# Reshaping a helical minibinder against an Exportin-2 central domain-containing protein

The starting design is an 80-residue minibinder that lays two helices against a largely helical target, an Exportin-2 central domain-containing protein from Eubacteriales.

Target sequence, possibly one domain of the protein: MARIEKSKPFVDTLELSDGEKDLQIEIKLDLNSVAHRYRPCQIALVEAEKLAEQNPNDPACLNAYGEAICSMFQLIFGEVNTEKIMEFYEDDYSTMLLDLMPYLAQTIVPALQAERERKISQAKHARRFLR

Starting binder: SEFRQAEFFAVRLFLHYFEGGEILSPEERRRFLAALLELFEALRAVKAVRGLRGRRGRRARREARRRLREALRAARRFER

Here is the predicted structure of the unmutated complex.
């Protein structure tokens, strides 16, 4: 009998509050999918940096900055949650970034790294089993 | 602006931390995370003091900017 175990999603509930209103979002994230999809975020960031170097006050630079942040949040939170977050922050990408990136770095990134390590361990066991 | 460029750098560093987990030792990962978190906190400190008035406000802004420069310097070691 062979067993294939599906990777577990990352699940969390995040509450944002500004003292007047609250936003609660539920995160359910396929960690393996995220590992393969980060490249568009990297490209968007590189483009935003290039525009900022050429024309620091250009509206196109602000758009590229917002697009890069939005793309990263869509990867993590999904499009629906990202839209709710952007509405909560009234499109203040800077405050949104500074409030949420520490959460991502302390929770989601460690979870991705742990899942990657688990899959490497499973691959080693599978090779031993098949020998 | 200097603040905007530091924000771009922080995001790029985050993506590098996001991607680079395969090649970092546990100690390197802890140091990288600590530097990244301090960078975000330094950026938040700069934003928090922008509206402060008077001598205390000027002092707070200078202190926040110094913190940001130190955070940037510490974080650049992880740029690859």
């Amino acid at each position: 009998m062979a067993r294939i175990e599906k990777s577990k999603p990352f699940v969390d509930t995040l509450e944002l509050s500004d003292g007047e209103k609250d936003l609660q979002i539920e995160i359910k994230l396929d960690l393996n999918s995220v590992a393969h999809r980060y490249r568009p975020c990297q490209i968007a960031l590189v483009e935003a940096e290039k525009l900022a170097e050429q024309n620091p006050n250009d509206p196109a630079c602000l758009n590229a900055y917002g697009e890069a942040i939005c793309s990263m949040f869509q990867l993590i939170f999904g499009e629906v949650n990202t839209e709710k977050i952007m509405e909560f922050y009234e499109d203040d990408y800077s405050t949104m970034l500074l409030d949420l990136m520490p959460y991502l770095a302390q929770t989601i990134v460690p979870a991705l790294q742990a899942e990657r390590e688990r899959k490497i361990s499973q691959a080693k066991h599978a090779r031993r089993f098949l020998r | 602006s200097e603040f905007r460029q530091a924000e771009f750098f922080a995001v790029r560093l985050f993506l590098h931390y996001f991607e680079g987990g395969e090649i970092l030792s546990p100690e390197e990962r802890r140091r990288f995370l600590a530097a990244l978190l301090e960078l975000f906190e330094a950026l938040r400190a700069v934003k928090a003091v922008r509206g402060l008035r008077g001598r205390r406000g000027r002092r707070a802004r200078r202190e926040a900017r110094r913190r940001l420069r130190e955070a940037l310097r510490a974080a650049r070691r992880f740029e690859r």

On the binder's first helix, F8, V11, F14, L15 and F18 cover a hydrophobic surface that includes target L45, Y65, M72, L97, M101 and V109. Around them, binder E7 hydrogen-bonds to target Y65 and S94, while binder R12 and E22 form salt bridges with target E49 and R116. The second helix runs L33, L37, F40, L43 and R44 along the target's stretch from L98 to Q106.

All structures here are computer models, and every effect on binding is predicted from their interfaces rather than measured.

## 1. E22Q

The predicted effect of E22Q is neutral. The binder's glutamate forms a salt bridge with target R116, and glutamine replaces it with a hydrogen bond, so the charge seems dispensable. The starting design remains the running best.

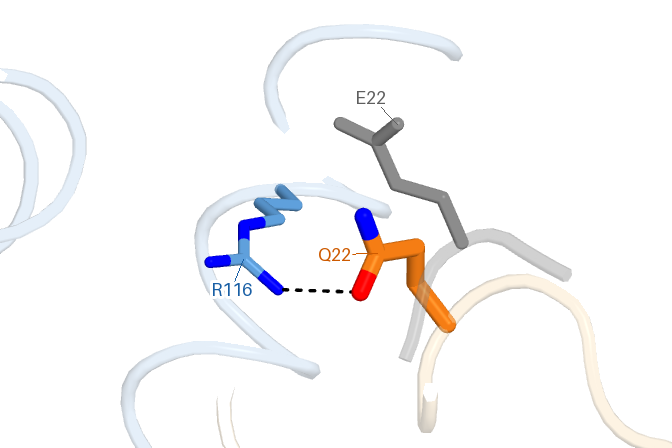
E22Q beside target R116, with the old side chain gray, the new one orange and target residues blue, as in all the close-ups. The close-ups each come from a single predicted structure, whose polar contacts are dashed; the description keeps to bonds found in a majority of the models.

## 2. R12H, Y17E and F18W

Together, R12H, Y17E and F18W have no clear predicted effect and are not kept. Binder H12 trades a salt bridge with target E49 for a hydrogen bond. Binder E17 still touches target V109 and adds polar bonds to Q113 and R116, while the larger W18 reaches target L75 and I108. Gains and losses may cancel, or each may matter little.

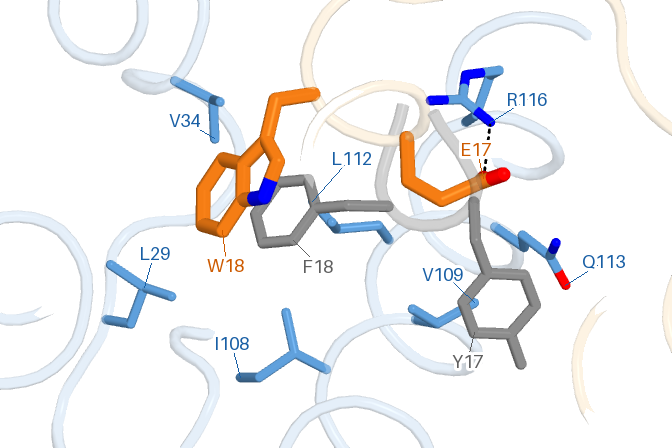
F18W and Y17E near target V34, I108, V109, Q113 and R116, with the old binder laid onto the new pose.

## 3. F8A, Y17F and L37D

For F8A, Y17F and L37D, the predicted effect is negative. Of the ring's contacts with target L45, A48, E49, A52 and Y65, binder A8 keeps only E49. Binder D37 largely withdraws from target P102 and Q106, although F17 extends to target L112 and Q113. Lost packing is a plausible cause, but no single substitution can be blamed.

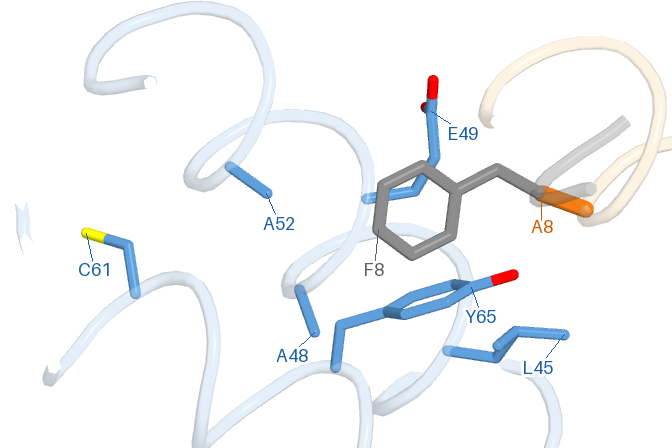
F8A among target L45, A48, E49, A52 and Y65.

## 4. F8R

F8R has a positive predicted effect and becomes the running best. The arginine gives up target L45 and A48, but still lies against E49, A52 and Y65 and adds a salt bridge with E53. A long aliphatic stem with a cationic tip probably suits this partly acidic patch. Elsewhere, binder Y17 gains a hydrogen bond to the backbone of target A105, and binder E7 loses its bond to target Y65.

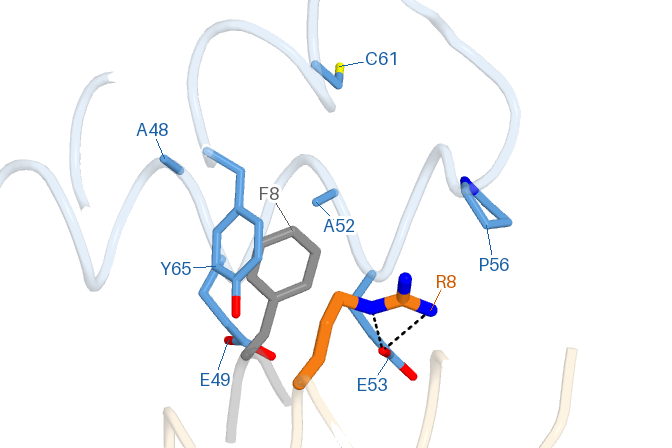
F8R beside target E49, A52, E53 and Y65.

## 5. E22P

With E22P, the predicted effect is again neutral, and the glutamate stays. Proline merely rests against target R116, more evidence that this salt bridge contributes little.

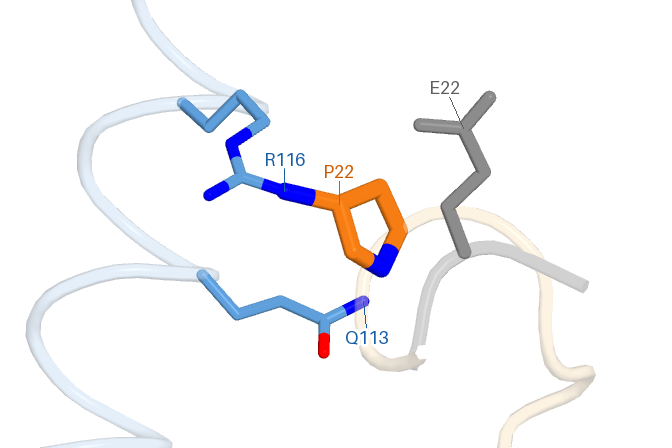
E22P near target Q113 and R116.

## 6. F3M, L15E and R44E

Combining F3M, L15E and R44E has a strongly negative predicted effect. Binder position 3 has little contact either way. Binder E15 hydrogen-bonds to target Y38 but abandons the leucine's packing on L45 and V46. Binder R44 packs on target L98, bonds to its backbone and pairs with D99; glutamate loses all this and sets like charges together. Binder E7 also leaves target S94 and L97. Either new carboxylate could be costly.

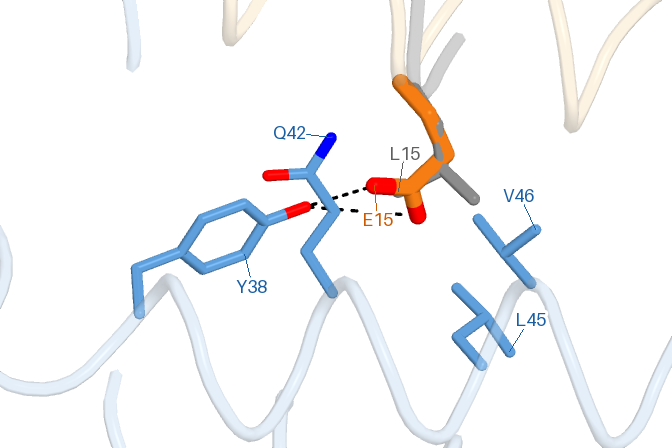
L15E among target Y38, Q42, L45 and V46.

## 7. E7D, F40L and R44K

The predicted effect of E7D, F40L and R44K is negative. Each is conservative, yet each shortens a side chain and loses something. Binder D7 no longer bonds to target S94 or packs on L97, binder L40 loses target L98, and binder K44 holds target L98 without the salt bridge to D99. Reach may matter, though the three cannot be separated.

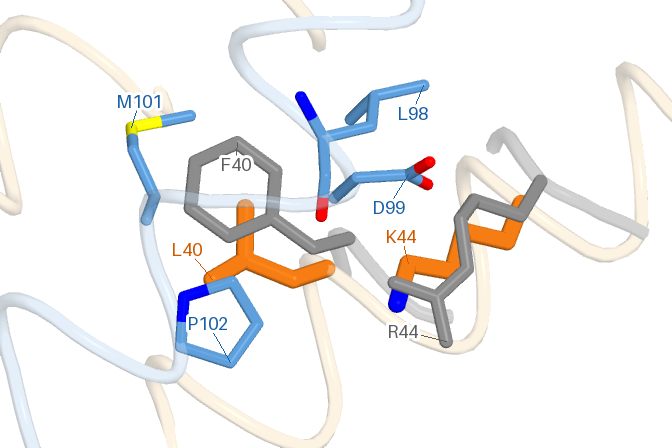
F40L and R44K against target L98, D99, M101 and P102.

## 8. E7K

On its own, E7K is negative in its predicted effect. Lysine keeps the hydrogen bond to target S94 and the contact with L97, so the local contacts explain little. Next door, however, binder R8 loses its salt bridge with target E53, suggesting that the charge reversal unsettles this end of the helix.

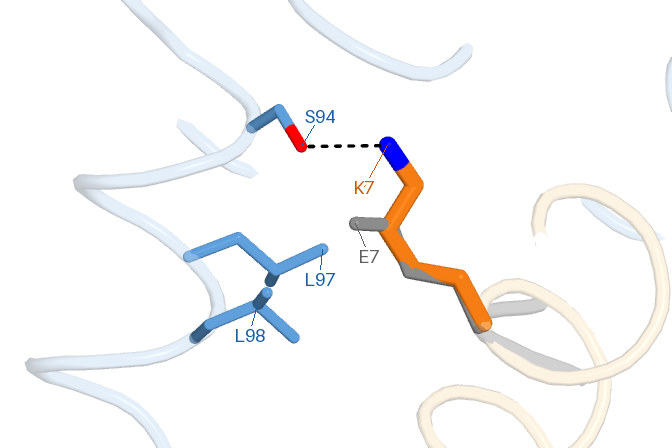
E7K beside target S94, L97 and L98.

## 9. Y17L

Y17L gives a negative predicted effect. The tyrosine packs on target A105 and V109 and hydrogen-bonds to the A105 backbone, whereas leucine only grazes them. Hydrophobicity alone seems insufficient. Glutamate, tolerated in variant 2, at least keeps the V109 contact and finds polar partners.

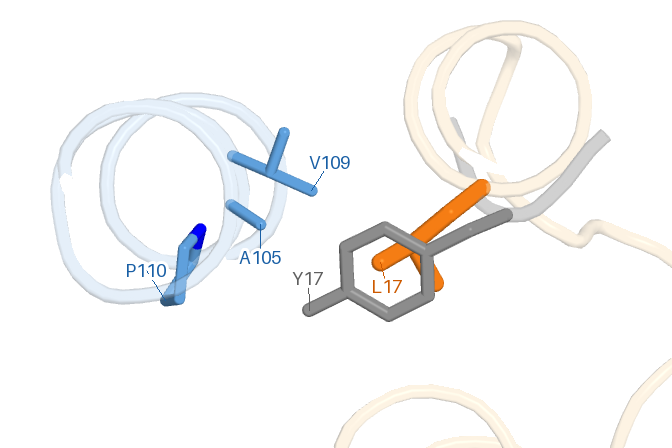
Y17L near target A105, V109 and P110.

## 10. R29Q

The predicted effect is neutral for R29Q, which is not carried forward. The binder's salt bridge with target E117 gives way to a glancing contact with Q113. Like the pair at binder position 22, this one appears expendable, perhaps because water competes well for such charges.

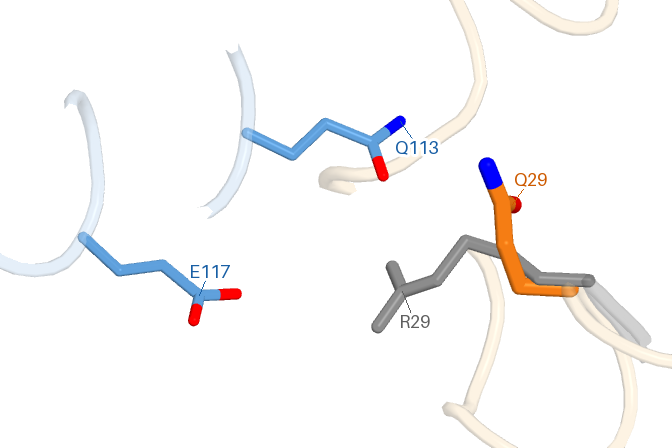
R29Q near target Q113 and E117.

## 11. F14L

For F14L, the predicted effect is negative. Leucine retains target M101, L104 and A105 but falls short of V109, and binder V11 loses target L45 and L97. The larger ring probably both fills this hydrophobic site and helps seat the helix.

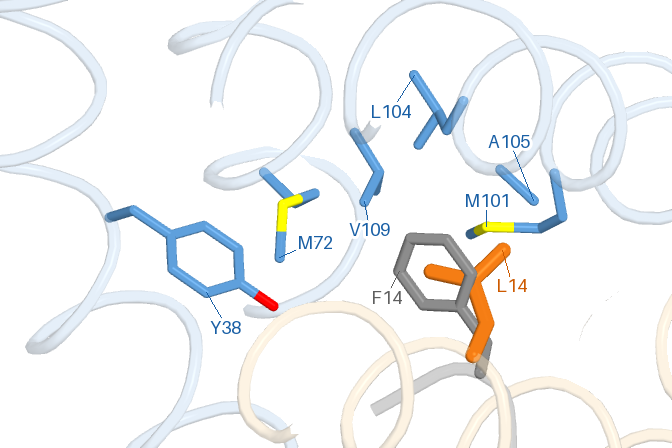
F14L among target M101, L104, A105 and V109.

## 12. L15M

L15M has a neutral predicted effect, so leucine stays. Methionine keeps target L45 and exchanges V46 for Y38 and Q42. The site seems to accept either nonpolar shape.

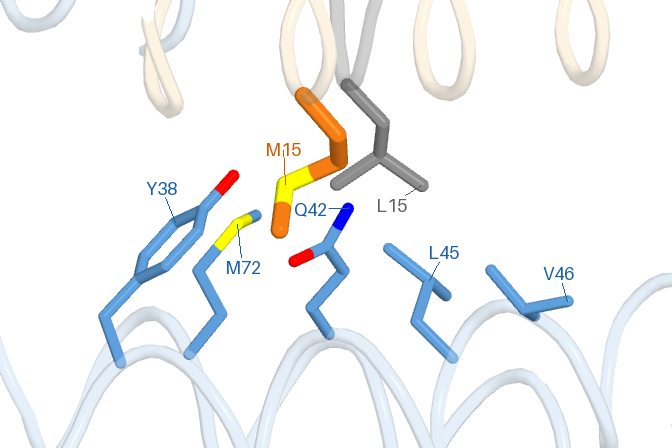
L15M among target Y38, Q42, L45 and V46.

## 13. F18A, G21Y and V49A

Made together, F18A, G21Y and V49A have a positive predicted effect, and all three enter the running best. Binder A18 surrenders most of the ring's packing on target Y38, V109 and L112. One turn along, where glycine offers almost nothing, binder Y21 now covers target V109, P110 and Q113. Binder position 49 stays off the interface. Moving the aromatic bulk is a plausible source of the gain, but no substitution is tested alone.

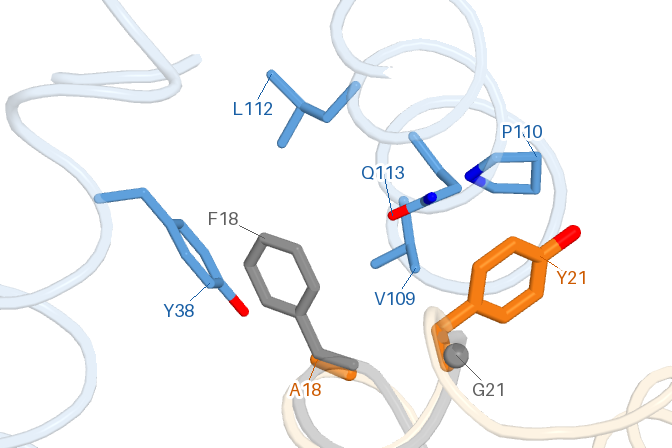
F18A and G21Y near target Y38, V109, P110, L112 and Q113.

## 14. R4A

R4A is neutral in its predicted effect and is not adopted. Neither side chain holds a lasting contact with the target in this background, so there is little to lose.

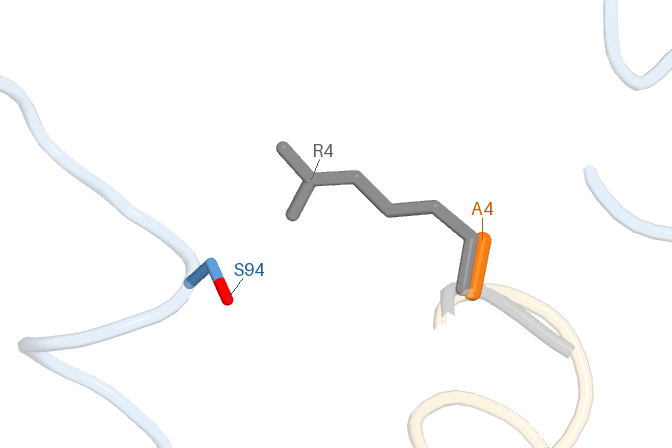
R4A with target S94.

## 15. E22Y

The predicted effect of E22Y is negligible, and the running best is unchanged. Binder E22 now packs on target Q113, which tyrosine only brushes. An aromatic ring apparently finds nothing useful here.

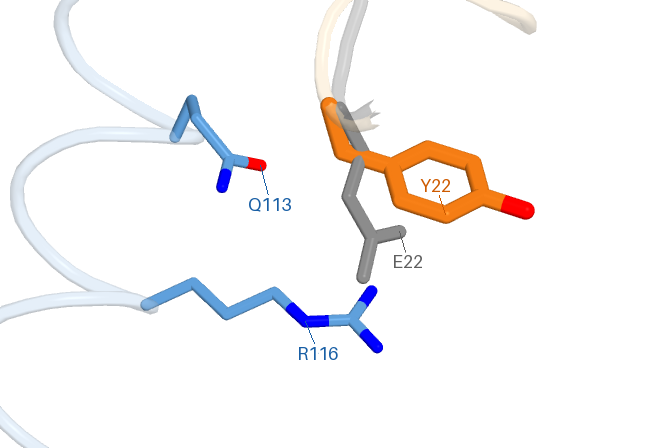
E22Y near target Q113 and R116.

## 16. V11A, L37I and L43F

With V11A, L37I and L43F, the predicted effect is strongly negative. Binder I37 and F43 keep their predecessors' partners, but A11 loses the valine's packing on target L45, Y65 and L97. Binder E7 also loses packing on target S94 and L97. A cavity at position 11 is the most visible explanation, though the second-helix substitutions may contribute.

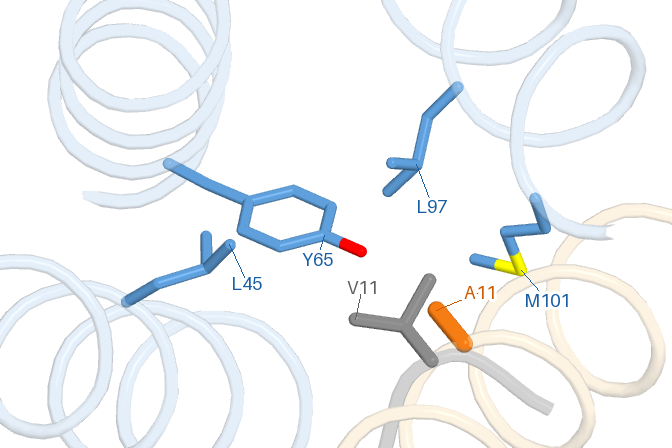
V11A among target L45, Y65, L97 and M101.

## 17. F3V, E7H and Y17F

F3V, E7H and Y17F together have a negative predicted effect. Binder V3 is out of contact, and H7 still bonds to target S94. Binder F17 keeps its packing but, lacking the hydroxyl, loses the bond to the backbone of target A105. As with E7K, the salt bridge from binder R8 to target E53 disappears. Either lost bond could matter.

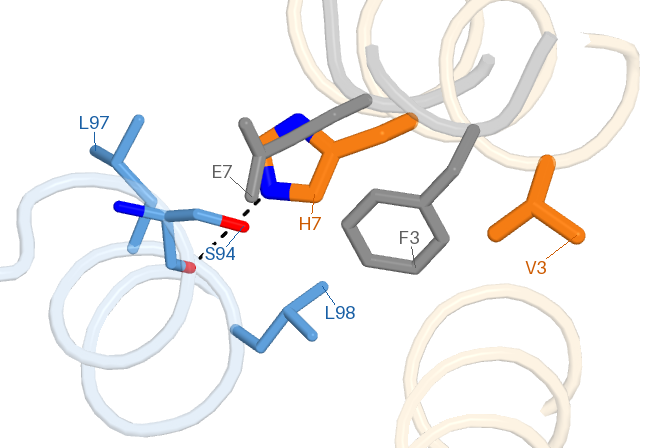
E7H and F3V near target S94, L97 and L98.

## 18. E22Y, L37F and L43I

A strongly negative predicted effect follows E22Y, L37F and L43I. The direct contacts hardly explain it: binder F37 still meets target P102 and Q106, and binder I43 still meets target L98. Since E22Y alone is neutral, suspicion falls on the leucine replacements. They may shift how the helices sit, as binder E7, V11 and L33 lose contact with target L97, Y65 and Q106, respectively.

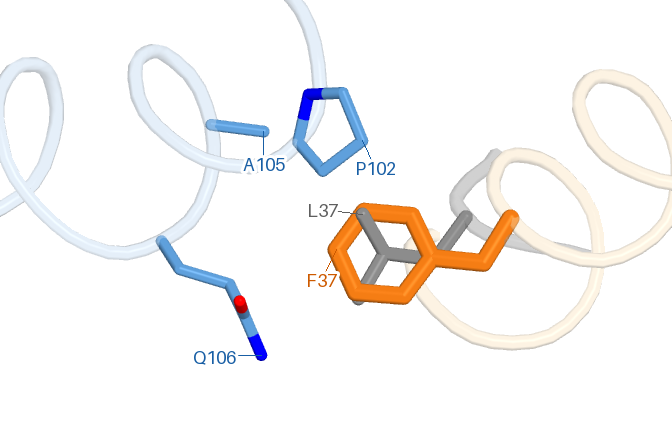
L37F beside target P102, A105 and Q106.

## The resulting design

The overall best is variant 13, carrying F8R, F18A, G21Y and V49A. Its modelled interface is confident, and its predicted binding is far better than that of the starting design.

Final binder: SEFRQAERFAVRLFLHYAEGYEILSPEERRRFLAALLELFEALRAVKAARGLRGRRGRRARREARRRLREALRAARRFER

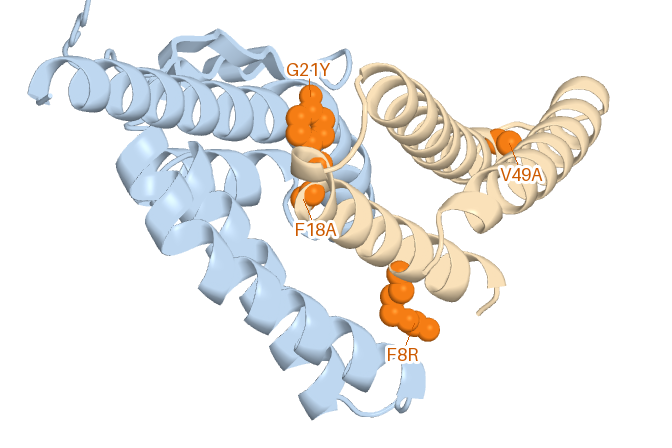
The final complex, with the target pale blue, the binder pale orange and side chains that differ from the start as orange spheres.

## What this target wants

The predictions favor a well-filled hydrophobic center. On the binder's first helix, that means phenylalanine at 14 against target M101, L104, A105 and V109, and leucine or methionine at 15 against target L45. Valine at 11 and tyrosine at 21, the latter over target V109 and P110, also appear useful, although that evidence comes from combined substitutions. A ring at 18 is unnecessary in the design carrying Y21.

Among polar contacts, the predictions favor binder R8 reaching target E53, binder E7 beside target S94, and binder Y17 bonding to the backbone of target A105. On the second helix, it is prudent to keep L37, F40, L43 and R44 along target L98 to Q106. Every variant that changes them fares worse, though none changes just one residue.

Binder positions 4, 22 and 29 tolerate the single substitutions tried, and salt bridges to target R116 and E117 seem optional. The changes to avoid, on these predictions, are shrinking binder positions 11, 14 or 17 to smaller nonpolar residues, reversing the charge at 7, and placing carboxylates against the target's L45 patch or beside its D99.